The starting design is an antibody Fv that sits over a proline-rich loop and the neighbouring strands of the Ig-like V-type domain of mouse CD28.

Target: LLVVDSNEVSLSCRYSYNLLAKEFRASLYKGVNSDVEVCVGNGNFTYQPQFRSNAEFNCDGDFDNETVTFRLWNLHVNHTDIYFCKIEFMYPPPYLDNERSNGTIIHIKE

Starting design: VH: QVQLVQSGSELKKPGASVKVSCKASGYTETKYYMHWVRQAPGQGLEWMGWISSFNGLPTYADDFKGRFVFSLDTSVSTAYLQISSLKAEDTAVYYCARGNLKNGGLDYWGQGTLVTVSS VL: DIVMTQSPLSLPVTPGEPASISCKSSQSLYYSQLDINYLAWYLQKPGQSPQLLIYWASNRASGVPDRFSGSGSGTDFTLKISRVEAEDVGVYYCKQFLYLEAFGQGTKLEIK

In silico complex, binder last:
């Protein structure tokens, strides 16, 4: 549970298979059915990862050691929900995706 | 089944450019890495790099950063290798090859394209 | 910066006899979290494109005869052919695919 007094929050997710990854994709989903993809980051060891919001709020992210951190801003109370992260490792083989995380409730106060 | 067909041989002069195509057919997967491999006459295989269909971005081996450009046109299932400012030492057979996402083996290879650079 | 060193570079073999090719990597290719060695073997027959023989050091690719076997871990790898046939002539390459990719210099197998 994260309780947010401002319009901004950071959510960190740990990944274990990324130690040698050259290409990967990090995603953030929301909802009980975890079907709404709200933020996507694509990474390549040649280029800085780039994040894109699919929601009406903004997102960015950063990769550090074995952690991806999603930064969300311009949040409103109606964005209170359960959030799940997922990481896909595309290279080196084999292609691997984690099951989504256990979920983190982000509660946005008025 | 899956087949990679490359464009025909090229005879070029130093300083020119060449674009080699590699067309895939019999393919149902949309996610792949296309590798390029060079073999100079009488020499071994040399990995040049790959281009990712996941994001369209290339990765080059150090010796191939610069004059070598990989690209994809997914609408026609074709990968391209462009070499600019050709030098005599670029004379080689250039192969495209596609990797298996599960095991990383290069399962499918094009027939190779001979590029000859001479004055 | 990974160097792949093969030996021997030339390997004349009498038909029906075994052959063995060594490949050494300047860095370990073993990834313990997945228990995978990122080493593959390829054969390029005369006038042909290369073909995959072995992936993950010891797994035969589809359609590869069982007389081909791979072994080794970390930095030292071996390809063995239990009984060489005339169709096995060509150049054999190891390739690492953990730190980008790199081929060994090749081993030319010939029938004597």

Every structure and effect described here comes from a computed prediction of the interface, and none from measurement. Numbering is sequential along each chain, not by an antibody scheme. Binder residues are marked VH or VL, and unmarked residues belong to CD28.

VL covers L20 and the P92–P94 prolines, where VL Y38 hydrogen-bonds to the P93 backbone. VH Y33 and VH S52 hydrogen-bond to E23, VH aromatics lie against M90 and Y91, and VH L101 pairs backbone to backbone with Y95.

## Variant 1: VH F54W

VH F54, in CDR-H2, rests on M90 and Y95. Tryptophan here is predicted to be advantageous, and this variant becomes the incumbent. The indole keeps M90 and trades Y95 for E23 and R25, while VH K31 gains a salt bridge to E88. The larger ring probably covers the strand surface better.

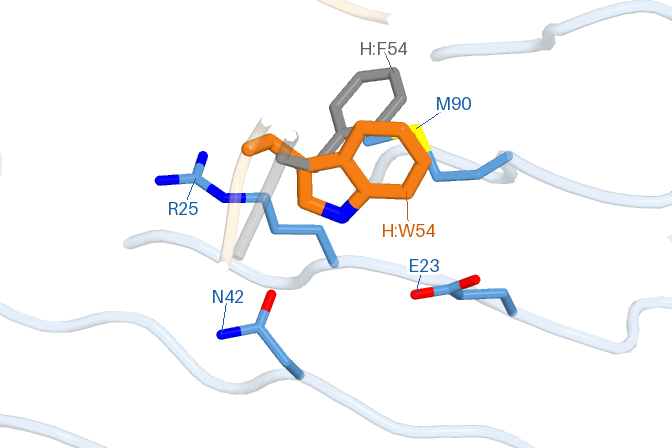
VH F54W near E23, R25, N42 and M90, with the old binder laid onto the new pose, the old side chain gray, the new one orange and target residues blue. The close-ups each come from a single predicted structure, whose polar contacts are dashed; only those that persist from model to model count as bonds in the text.

## Variant 2: VH W50L/S52Q

In CDR-H2, VH W50 lies against Y91 and VH S52 hydrogen-bonds to E23. The pair is predicted to be severely damaging and is dropped. The modelled pose is too uncertain to show why, or which substitution is responsible.

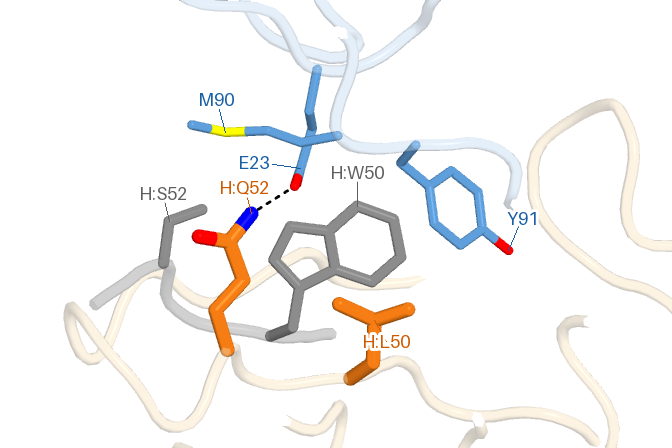
VH W50L/S52Q with E23, M90 and Y91.

## Variant 3: VH N55F/VL W56F

VH N55 in CDR-H2 contacts N42, and VL W56 in CDR-L2 grazes P94. The substitutions are predicted to be tolerated without benefit, so the incumbent stays. VH F55 touches N42 and N44, but VH S52 loses its bond to E23 and VH W54 leaves E23 and R25. The gains and losses may cancel.

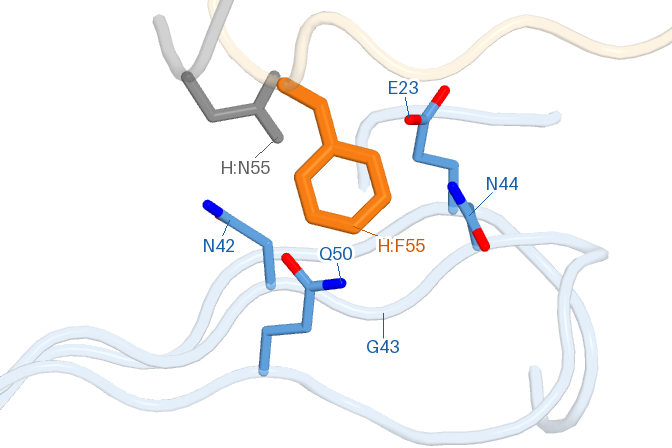
VH N55F among E23, N42, G43, N44 and Q50.

## Variant 4: VL W56F/F97H

VL W56 only brushes P94, while VL F97 in CDR-L3 meets P93 and makes a backbone hydrogen bond to Y91. The predicted effect is neutral, and neither substitution is kept. VL H97 retains the bond, which needs no particular side chain. It gives up P93, but VL F56 picks up that proline, perhaps compensating.

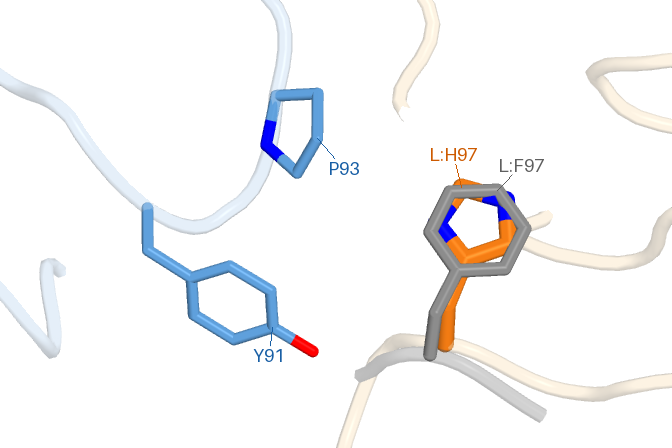
VL F97H beside Y91 and P93.

## Variant 5: VH Y33I/W50F

VH Y33 in CDR-H1 hydrogen-bonds to E23 and shares Y91 with VH W50. Both smaller residues are predicted to be tolerated together, though the incumbent holds. Each still touches Y91. Isoleucine cannot replace the hydroxyl, but VH W54 and VH N55 now bond to E23, suggesting that the carboxylate can change donors.

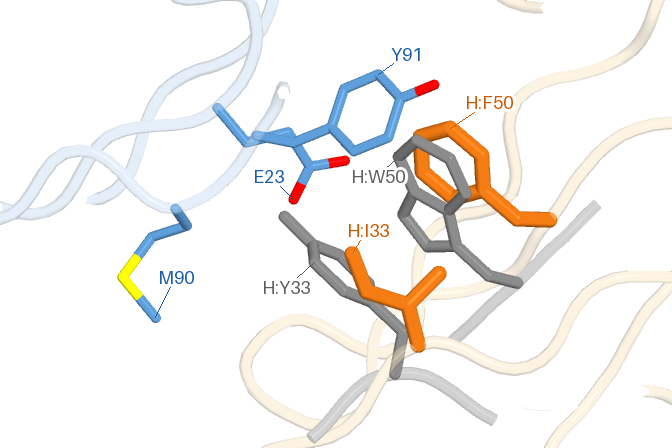
VH Y33I/W50F with E23, M90 and Y91.

## Variant 6: VH N55F

VH N55, which lies against N42, is now replaced on its own. This is predicted to be damaging, and the variant is discarded. No reliable pose emerges, so contacts cannot explain why it fares worse than it does alongside VL W56F.

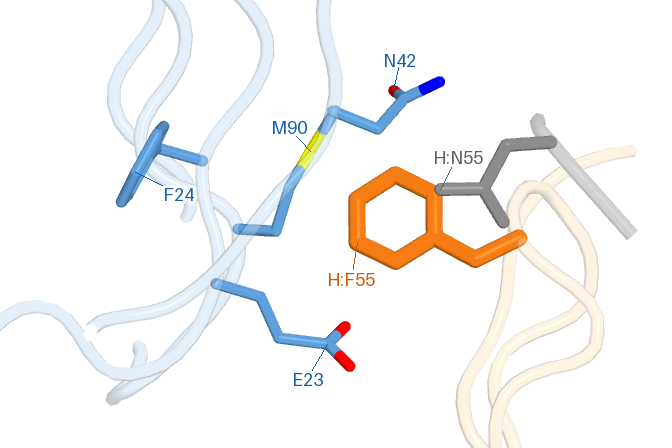
VH N55F with E23, F24, N42 and M90.

## Variant 7: VH L101Y

VH L101 in CDR-H3 leans on Y95 and pairs with its backbone. Tyrosine is predicted to make no appreciable difference and is not adopted. Both interactions persist, although the salt bridge from VH K31 to E88 goes. The main chain may matter more here than the choice between two bulky side chains.

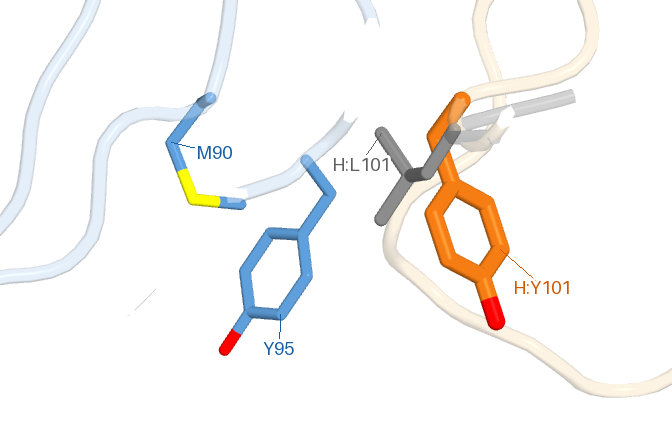
VH L101Y beside M90 and Y95.

## Variant 8: VL Y31H/I36G

In CDR-L1, VL Y31 hydrogen-bonds to N18 and covers L20, while VL I36 skims P94. The prediction is that the pair is tolerated, leaving the incumbent in place. VL H31 keeps L20 but loses N18. New packing of VL L34 on L20 and VL W56 on P93 may make up the difference.

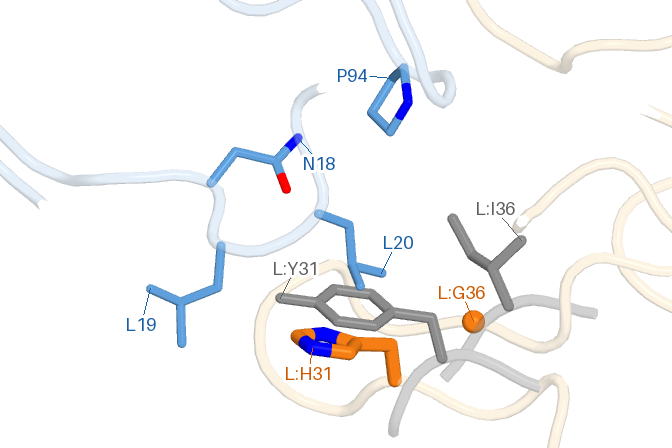
VL Y31H/I36G with N18, L19, L20 and P94.

## Variant 9: VH S52Q/N55F

VH S52 bonds to E23, and VH N55 touches N42. Replacing them together is predicted to be strongly advantageous, giving a new incumbent. VH Q52 bridges E23 and N42 with hydrogen bonds, and VH W54 also bonds to N42. VH F55 spreads across V40, G41, N42, Q50, F51 and R52.

Each substitution has already appeared in a variant predicted to be damaging, so the benefit seems to depend on the combination. Plausibly the amide holds CDR-H2 where the phenyl ring can lie on the strands, with G41 leaving room because it has no side chain.

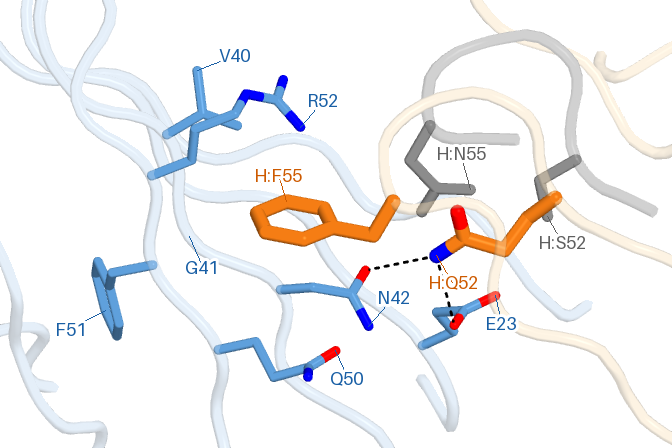
VH S52Q/N55F with E23, V40, G41, N42, Q50, F51 and R52.

## Variant 10: VL W56V

In the new incumbent, VL W56 rests on P94. Valine is predicted to be tolerated, with no gain, and is not carried forward. It makes no lasting contact with CD28, but VL I36 takes up P94 and may stand in for the lost ring.

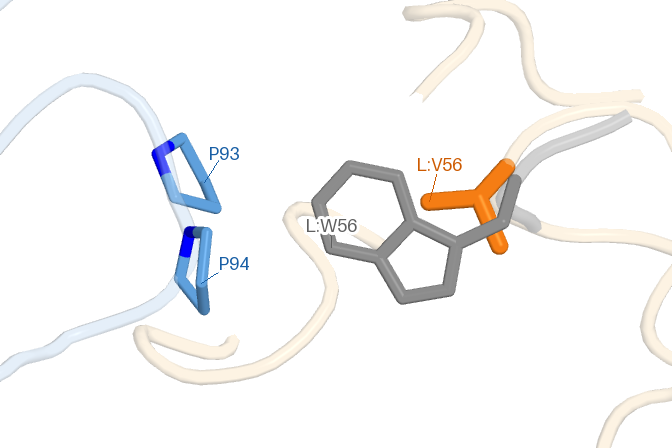
VL W56V with P93 and P94.

## Variant 11: VH W50L/Q52N

VH W50 contacts Y91, and VH Q52 links E23 to N42. This pair is predicted to be advantageous and enters the incumbent. VH L50 still meets Y91, VH N52 keeps both hydrogen bonds, and VL E101 regains a bond to Y91 lost in variant 9.

A shorter amide may hold the same bridge with less flexibility, though the two substitutions are not separated here. VH L50 also appears in variant 2, so its effect may depend on its neighbours.

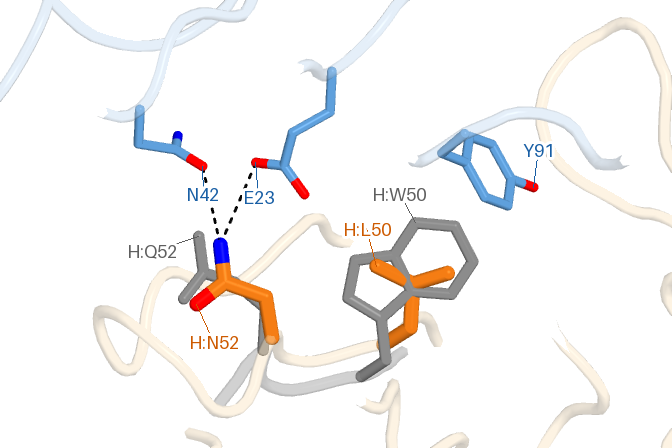
VH W50L/Q52N with E23, N42 and Y91.

## Variant 12: VH Y33S/VL Y38E

VH Y33 bonds to E23 and contacts M90 and Y91. VL Y38 in CDR-L1 covers L20, P92 and P93 and bonds to the P93 backbone. The predicted effect is severely damaging, and the incumbent stands.

The pose shifts, with VH S33 disengaged and VL E38 just grazing P92. Losing both rings probably strips away central packing, and a carboxylate is a poor partner for leucine and prolines. Neither substitution can be blamed alone.

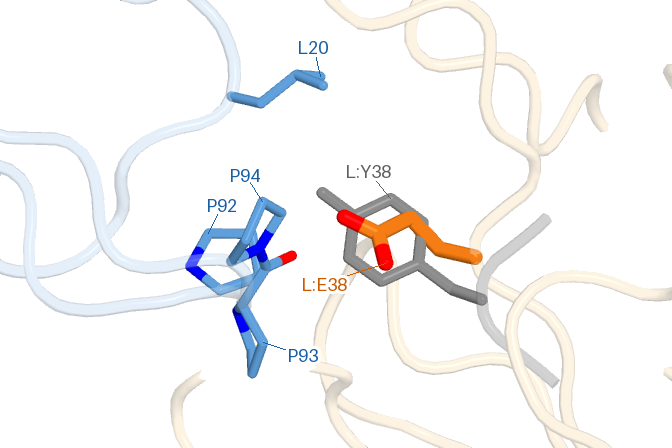
VL Y38E with L20, P92, P93 and P94.

## Variant 13: VH W54F/VL F97H

VH W54 now lies on E23, R25 and M90, bonds to N42 and makes a backbone hydrogen bond to R52. VL F97 touches P93. The variant is predicted to be highly damaging and is set aside.

VH F54 retains only M90, and VL H97 merely brushes P92. Loss of the indole's area and NH donor would fit variant 1, but the histidine may contribute, despite being tolerated in variant 4.

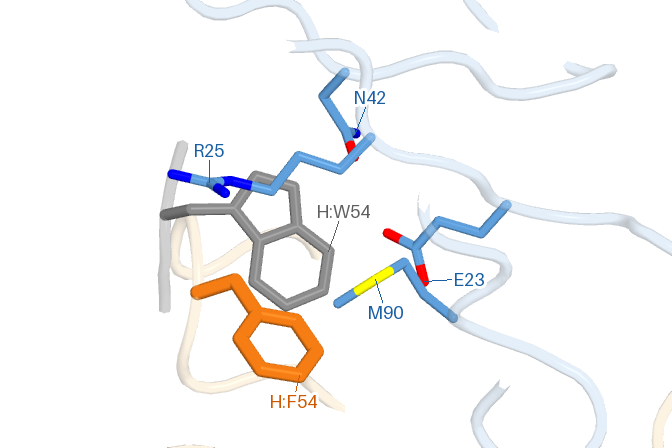
VH W54F with E23, R25, N42 and M90.

## Variant 14: VH N100M/VL W56L

VH N100 in CDR-H3 lightly touches P93, while VL W56 lies on P93 and P94. Together the substitutions are predicted to be very damaging, so neither is kept. Neither new side chain holds a contact with CD28, and the Fv shifts, taking VH Y33 off M90 and VH W54 off E23.

Since VL W56V is tolerated in an earlier background, methionine may be disturbing CDR-H3, but the contacts do not settle this.

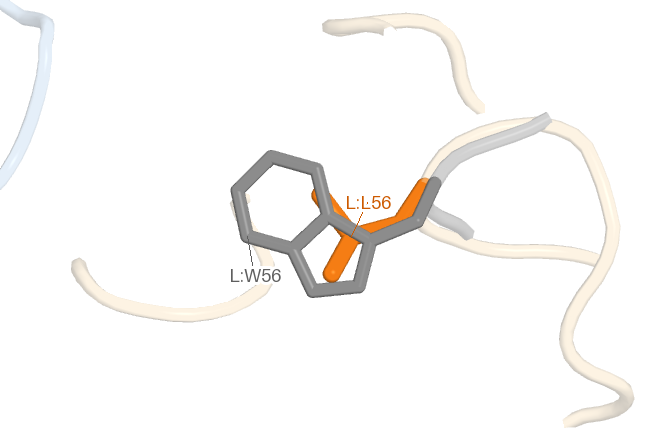
VL W56L, with the old binder laid onto the new pose and no target residue near enough to draw.

## The final design and what CD28 favors

The best design overall is variant 11, predicted to be far better than the start. It carries VH W50L/S52N/F54W/N55F, all in CDR-H2, with VL unchanged.

Final design: VH: QVQLVQSGSELKKPGASVKVSCKASGYTETKYYMHWVRQAPGQGLEWMGLINSWFGLPTYADDFKGRFVFSLDTSVSTAYLQISSLKAEDTAVYYCARGNLKNGGLDYWGQGTLVTVSS VL: DIVMTQSPLSLPVTPGEPASISCKSSQSLYYSQLDINYLAWYLQKPGQSPQLLIYWASNRASGVPDRFSGSGSGTDFTLKISRVEAEDVGVYYCKQFLYLEAFGQGTKLEIK

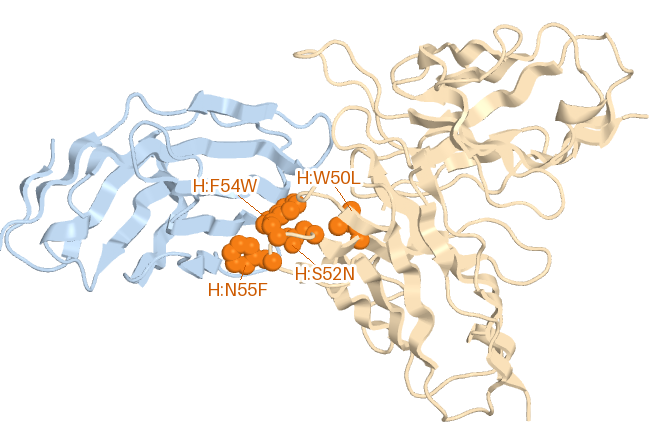
The final complex, with CD28 pale blue, the binder pale orange and side chains that differ from the start as orange spheres.

On the strands, the predictions favor tryptophan at VH 54 over E23, R25 and M90, and an amide at VH 52 bridging E23 and N42. With that amide they favor phenylalanine at VH 55 across V40–N42 and Q50–R52. In this setting, leucine at VH 50 is enough to cover Y91.

Around the proline-rich loop, they favor keeping the tyrosine at VL 38, a bulky residue against Y91 at VH 33, and the backbone pairing of VH 101 with Y95. Side chains at VH 101, VL 31, VL 36 and VL 56 show some latitude, at least in earlier backgrounds.

They argue against introducing VH F55 alone, exchanging VH Y33 and VL Y38 together for small or charged residues, and the pairs VH W54F/VL F97H and VH N100M/VL W56L. Substitutions in CDR-H2 are best judged in combination, because the same residue can appear in both a damaging variant and an advantageous one.